User: The target is the T6SS transcription factor RovC-like DNA binding domain-containing protein, from bacteria.

Target sequence: MRVTISSLQDVPPQGAVVTEYDRRHMTQYMRLLDAAGEGASWQEAAQIILGLDAQKEPERVRLVHDAHLERARWLSSEGYRQLAAGRTG

Starting nanobody, numbered sequentially along the chain: EVQLVESGGGLVQPGGSLRLSCAASRFTFSAFPMYWVRQAPGKGLEWVSEINARTGTIKYPDSVKGRFTISRDNAKNTLYLQMNSLRPEDTAVYYCAAFVFTLLSDGTAEVVEYRGQGTLVTVSS

Structure prediction before any mutation:
């Protein structure tokens, strides 16, 4: 049985190891990278990609967005090596 | 589909120079590290250079360090390799490459290596 349910934390688990949280949120990470490359605002990206309401909690939503975008950048530039090496979950 | 197209190869004398280009499309070029790899006749792939997208860090193996320079132009989606002081052992097909995340239908992702068709560099002798 495949489960695609994701539970968004405020900050992804940090560190130099690709985590199960990272693997479950790859869709969001990739979309955040694309949105940043297209010049989308953090408010637009957070709402569309992360499902967060920037009007309700703008400071928290920005922190959540920025933490996930930074993690996504680490994944695309460094962490992918762990995925390409065939690590199992 | 990610596309990478190399150009700029040709015949050059030892000690000469060439500049290779790689036109990239159909992915967010600025988000991913880019590579040059090469394959000499009858041999395996050899890593030649890497430029990190996040940090801008550039790496070379000892075999080309000081002679080759990688660069990227994110506005033009183009990767470059300036090759100076070329030697006969640099003769190879040169490929640009990237590891790009590809989404699967189940919401997970895989890392796929993309390479272009290659451009032949022949250092004469």
């Amino acid at each position: 049985m495949r489960v695609t349910i994701s539970s968004l934390q405020d900050v992804p688990p940090q560190g130099a190891v690709v985590t199960e949280y990272d693997r479950r949120h790859m869709t969001q990470y990739m979309r955040l990278l694309d949105a940043a490359g297209e010049g989308a605002s953090w408010q637009e990206a957070a709402q569309i990609i992360l499902g967060l309401d920037a009007q309700k909690e703008p400071e928290r939503v920005r922190l959540v967005h920025d933490a996930h975008l930074e993690r996504a950048r680490w994944l695309s530039s460094e962490g992918y090596r762990q995925l390409a090496a065939g690590r199992t979950g | 589909e990610v596309q990478l197209v190399e150009s700029g190869g040709g015949l050059v004398q030892p000690g000469g120079s060439l500049r290779l280009s790689c036109a990239a499309s159909r992915f967010t070029f600025s988000a991913f590290p880019m590579y040059w790899v090469r394959q000499a006749p009858g041999k395996g792939l050899e890593w030649v250079s890497e430029i990190n997208a996040r940090t801008g860090t550039i790496k070379y193996p000892d075999s080309v360090k000081g002679r080759f320079t990688i660069s990227r132009d994110n506005a033009k989606n183009t990767l470059y390799l300036q090759m100076n002081s070329l030697r006969p052992e640099d003769t190879a097909v040169y490929y640009c490459a990237a590891f790009v995340f590809t989404l699967l239908s189940d919401g997970t992702a895989e890392v796929v290596e993309y390479r272009g068709q290659g451009t032949l560099v022949t250092v004469s002798s």

Expert: All structures and changes in binding described here come from prediction, not measurement.

User: The first round makes the substitution R54Y in the binder's CDR2. What happens?

Expert: R54Y is predicted to improve binding, and this variant becomes the reference, the best design so far. R54 forms a salt bridge with target E70 and lies against R73 and W74, whereas tyrosine keeps only the R73 contact. Removing a positive charge beside that target arginine may outweigh the lost salt bridge.

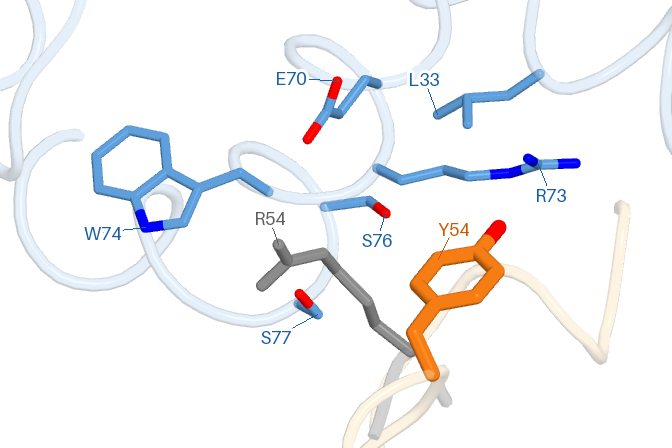
R54Y beside target E70, R73 and W74, with the old side chain gray, the new one orange and target residues blue. In every panel, a dashed line is a polar contact in that particular model; the description keeps to bonds found in a majority of the models.

User: What about A31S, in CDR1?

Expert: It is predicted to be strongly deleterious. A31 rests against target L33 and makes a backbone hydrogen bond to target S76, while the serine variant has no reliable placement. A hydroxyl may be poorly suited to the nonpolar surface of the leucine.

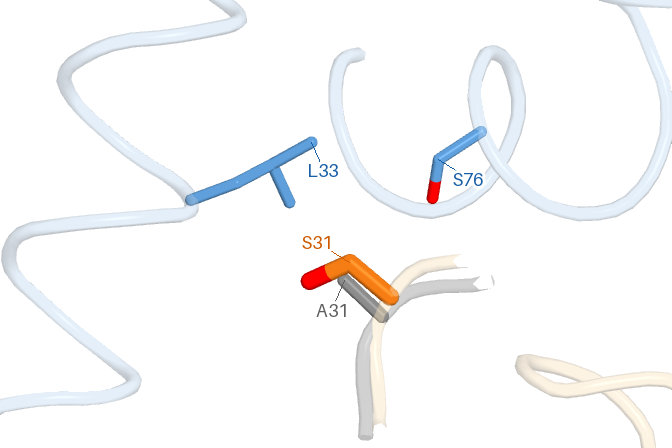
A31S overlaid on the reference pose, near target L33 and S76.

User: How does L103W in CDR3 fare?

Expert: Binding is predicted to be severely impaired. L103 makes a hydrophobic contact with target M30, but with tryptophan no convincing complex emerges. Both side chains are hydrophobic, so the bulk of the indole ring is a plausible cause.

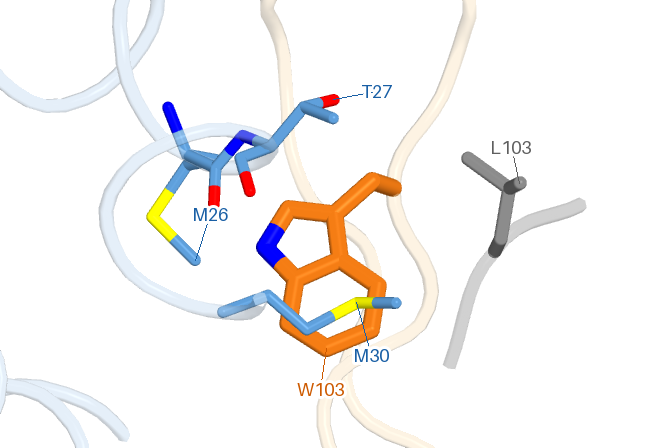
L103W overlaid on the reference pose, near target M26, T27 and M30.

User: And Y35V, in CDR1?

Expert: This substitution is predicted to be very damaging. Y35 hydrogen-bonds to target Y80, and the valine variant cannot be placed with confidence. Valine has neither the reach nor the hydroxyl for that bond, which may account for the loss.

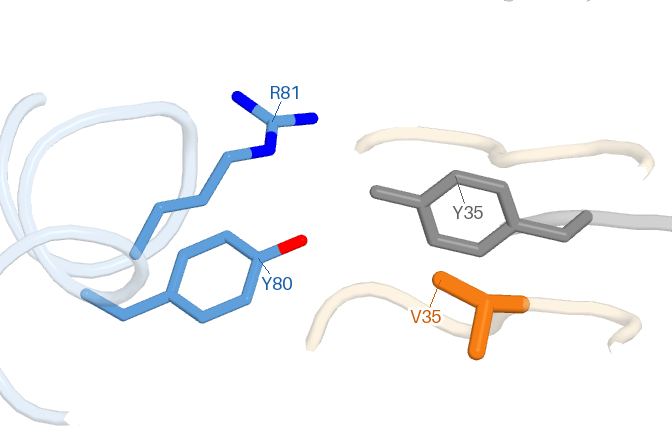
Y35V with target Y80 and R81.

User: The next round tries V111P in CDR3. What is the result?

Expert: V111P is predicted to be highly advantageous, and it joins R54Y in the reference. Proline touches target Y80 and L83 just as valine does, and binder Y54 gains a contact with target S77. The local partners do not explain so large a gain. Proline restricts the backbone, so it may hold CDR3 in a shape that fits this surface.

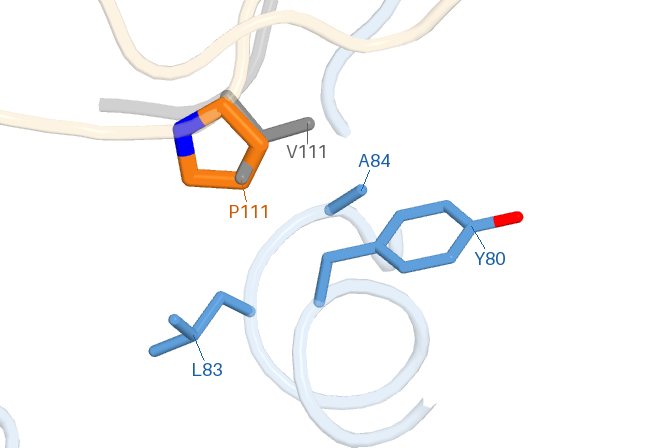
V111P with target Y80, L83 and A84.

User: What does F101L do in the same loop?

Expert: It is predicted to impair binding greatly. F101 sits among target M26, M30, L33, L75 and S76. Leucine keeps M30 and S76 and adds Y80, but gives up the others. Binder L103 picks up target M26 and T27, while binder Y54 and F99 lose target S77 and A84, respectively. The aromatic ring probably fills this largely hydrophobic patch more completely.

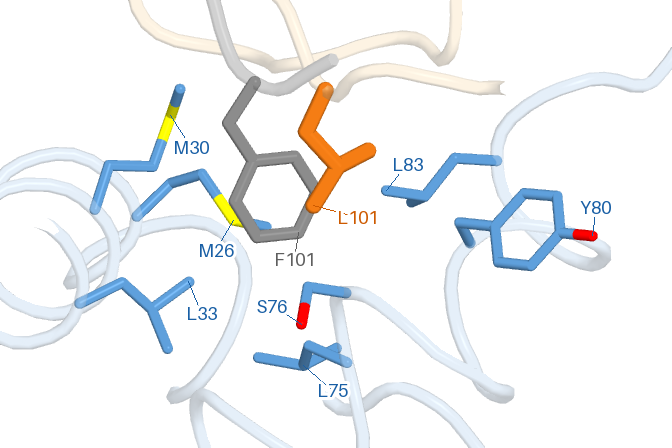
F101L among target M26, M30, L33, L75, S76 and Y80.

User: How about E50D, in CDR2?

Expert: E50D is predicted to be sharply deleterious. E50 forms a salt bridge with target R81, and the variant's binding mode is uncertain. Aspartate keeps the charge but is one methylene shorter, so it may fail to reach the arginine.

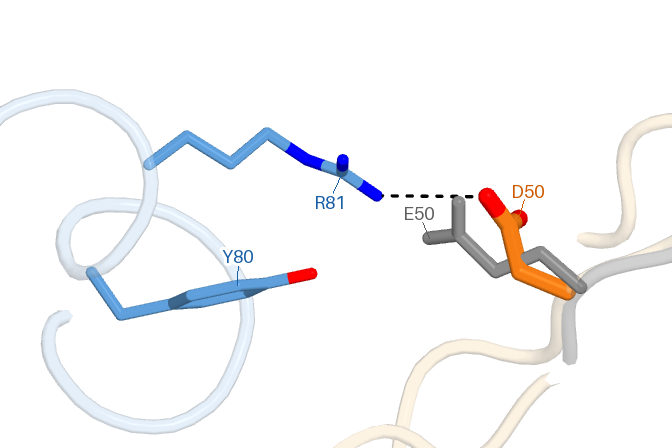
E50D with target Y80 and R81.

User: What follows from V112E in CDR3?

Expert: A large impairment of binding is predicted. V112 has no consistent contact with the target, and the glutamate variant gives no dependable complex, so contacts do not explain this result. An effect on the loop's own structure is possible.

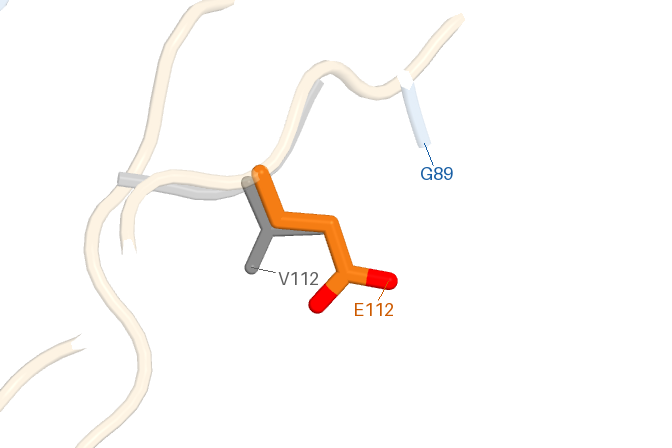
V112E overlaid on the reference pose, with target G89.

User: And E113D, at the neighboring position?

Expert: It is predicted to be highly damaging. E113 only grazes target T88 and G89, and with aspartate the binder's placement is unresolved. Such faint contacts offer little explanation for an effect this large.

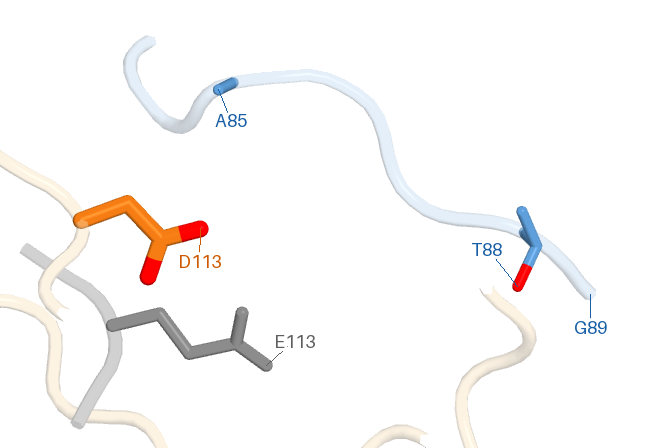
E113D with target A85, T88 and G89.

User: Back in CDR1, what is the effect of F32N?

Expert: F32N is predicted to impair binding severely. F32 lies against target S76, whereas the asparagine variant has no trustworthy bound arrangement. The small amide may lack the surface needed to cover that spot or to support the loop.

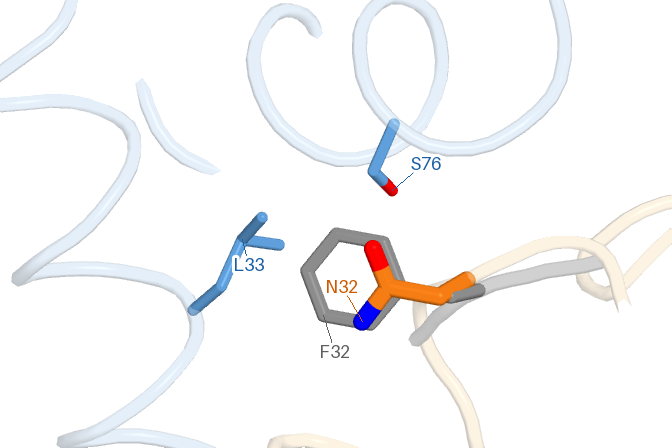
F32N overlaid on the reference pose, near target L33 and S76.

User: What does the round with A31L show?

Expert: Leucine is predicted to be very deleterious. Alanine's contact with target L33 and its backbone bond to S76 give way to an uncertain complex. Since both a polar and a hydrophobic replacement fare badly, the position may have room for little more than a methyl group.

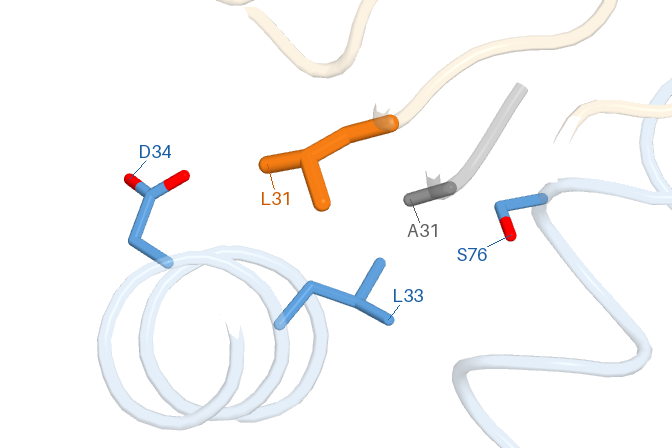
A31L with target L33, D34 and S76.

User: How does T28S, also in CDR1, compare with the reference?

Expert: The substitution is predicted to be strongly damaging. T28 hydrogen-bonds to target D34, and the serine variant cannot be positioned reliably. Serine also has a hydroxyl, so the bond alone is no explanation. Threonine's methyl may help orient that group.

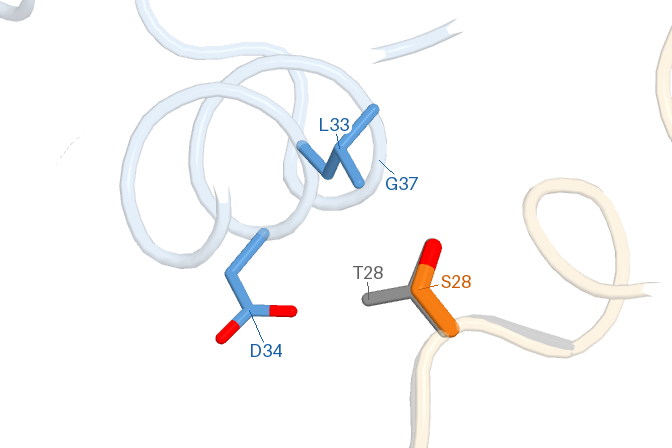
T28S overlaid on the reference pose, near target L33, D34 and G37.

User: What happens with F32H?

Expert: Histidine is predicted to impair binding substantially. It loses phenylalanine's contact with target S76 and finds no lasting partner. In CDR3, F101 also loses target L33 and L75, and L103 loses target M30. Together with F32N, this suggests that a nonpolar ring here helps seat the neighboring hydrophobic residues.

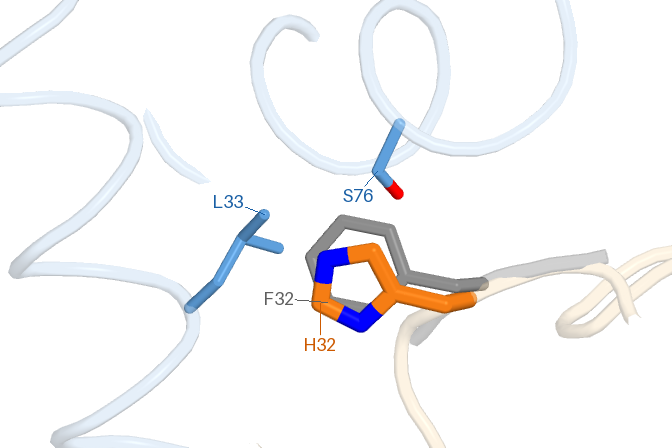
F32H with target L33 and S76.

User: And P33I, one residue along?

Expert: P33I is predicted to be severely deleterious. P33 nestles against target S77 and Y80, but no credible complex is found with isoleucine. Its branched hydrophobic side chain may crowd the target helix or alter the shape of CDR1.

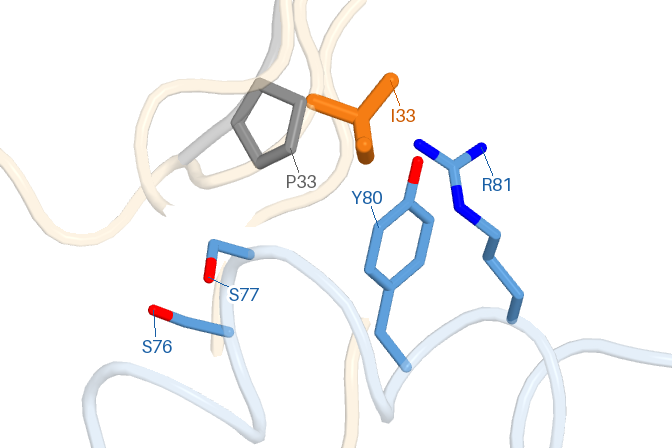
P33I overlaid on the reference pose, near target S77 and Y80.

User: What does Y54D do in CDR2?

Expert: It is predicted to be very damaging. Y54 leans on target R73 and S77, and the aspartate variant has no clear placement. A negative charge near R73 is apparently not enough. Tyrosine and arginine both offer more reach and packing surface, which may matter more here.

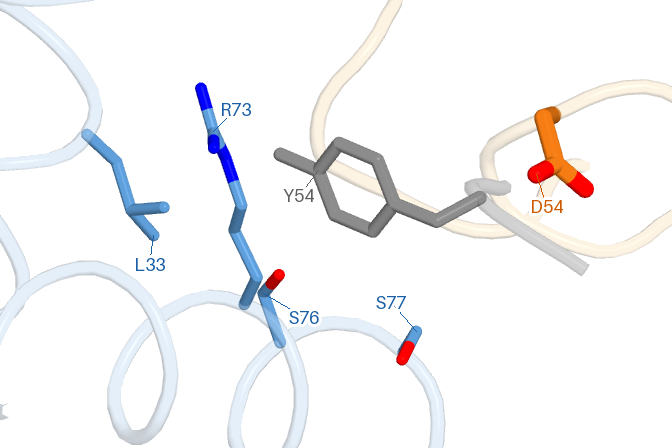
Y54D overlaid on the reference pose, near target R73 and S77.

User: How does E113L in CDR3 turn out?

Expert: Binding is predicted to be greatly impaired. Glutamate just brushes target T88 and G89, and leucine leaves the complex ill defined. Neither a shorter acid nor a hydrophobic side chain replaces E113, for reasons the contacts do not reveal.

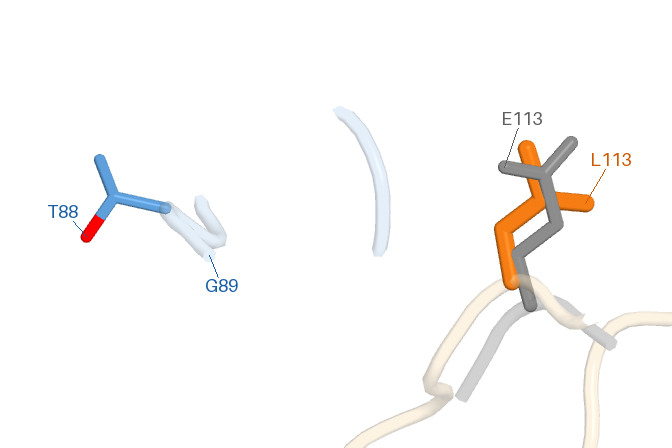
E113L with target T88 and G89.

User: What about P111L?

Expert: This is predicted to be strongly deleterious. Leucine still touches target Y80 and L83. Elsewhere, binder F101 loses target S76, binder F32 and P33 gain target L33 and S76, respectively, and binder E50 adds a hydrogen bond to target Y80. Extra contacts need not mean a better design, and the result fits the idea that proline contributes through backbone shape.

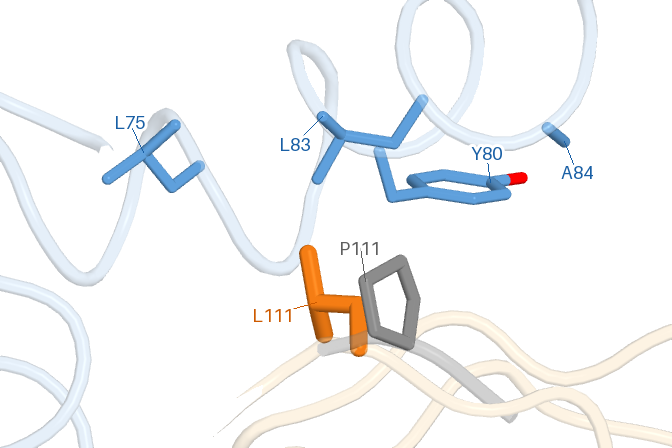
P111L with target L75, Y80, L83 and A84.

User: How does F99L, also in CDR3, fare?

Expert: F99L is predicted to impair binding sharply. F99 lies against target Y80 and A84, while the leucine variant has no well-defined position on the target. Leucine is still hydrophobic, but it may not cover this stretch of helix as the broader, flat ring does.

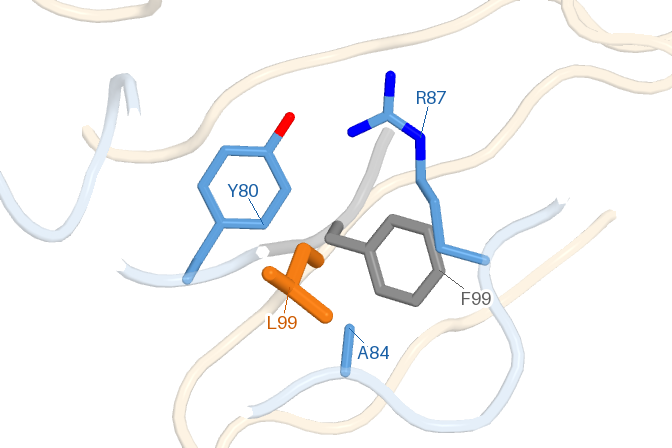
F99L with target Y80, A84 and R87.

User: What is the outcome of P33N in CDR1?

Expert: P33N is predicted to be beneficial and is carried into the reference. Asparagine gives up proline's contact with target Y80, but stays against target S77 and hydrogen-bonds to its backbone. Neither proline nor isoleucine has a side chain able to make that bond, which may explain the preference.

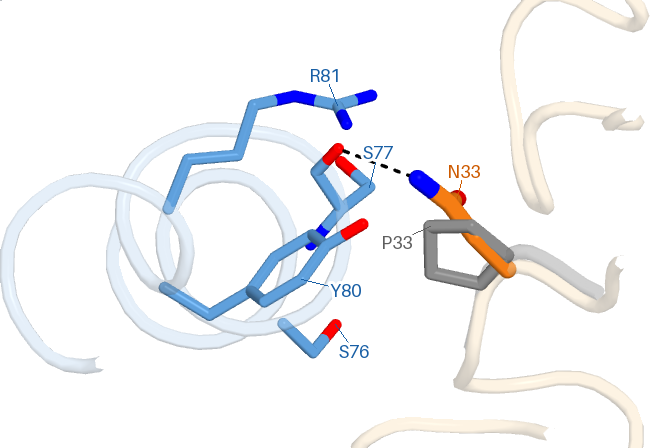
P33N with target S76, S77, Y80 and R81.

User: Which design is best overall?

Expert: The variant combining R54Y, V111P and P33N ranks highest. It is predicted to bind far better than the starting nanobody, and its interface is modelled with confidence.

Final sequence: EVQLVESGGGLVQPGGSLRLSCAASRFTFSAFNMYWVRQAPGKGLEWVSEINAYTGTIKYPDSVKGRFTISRDNAKNTLYLQMNSLRPEDTAVYYCAAFVFTLLSDGTAEPVEYRGQGTLVTVSS

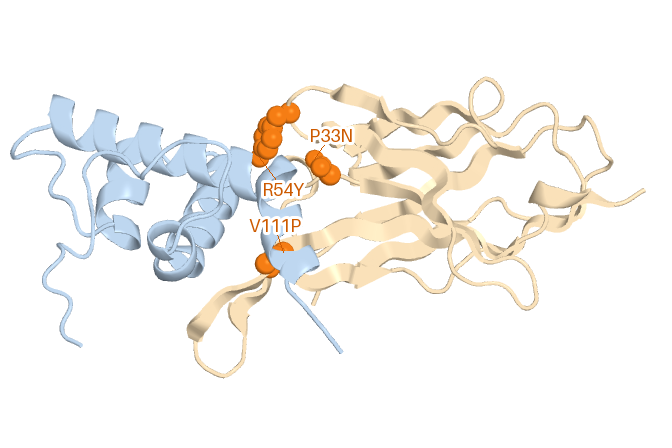
The whole final complex, with the target pale blue, the binder pale orange and the side chains introduced by P33N, R54Y and V111P as orange spheres.

User: What does this target want from a binder?

Expert: The predictions favor a hydrophobic CDR3 fitted against the target's helices. Binder F101 covers the patch around target M26, M30, L33 and L75, and binder F99 covers target Y80 and A84, with phenylalanine preferred to leucine at both. Leucine suits position 103 better than bulky tryptophan, and proline is the best residue tried at 111, beside target Y80 and L83. In the other loops, the preferences are a small alanine at 31, a nonpolar ring at 32 and a tyrosine at 54 against target R73 and S77.

Around this core, the favored polar residues have specific partners: binder T28 pairs with target D34, binder N33 with the backbone of target S77, and binder E50 with target R81. The predictions also favor keeping binder Y35, V112 and E113, although none is a clear contact in the final complex. They argue against trimming polar side chains, even when the charge or hydroxyl survives, against enlarging positions 31 and 103, and against exchanging the interface's aromatic rings for smaller or more polar groups.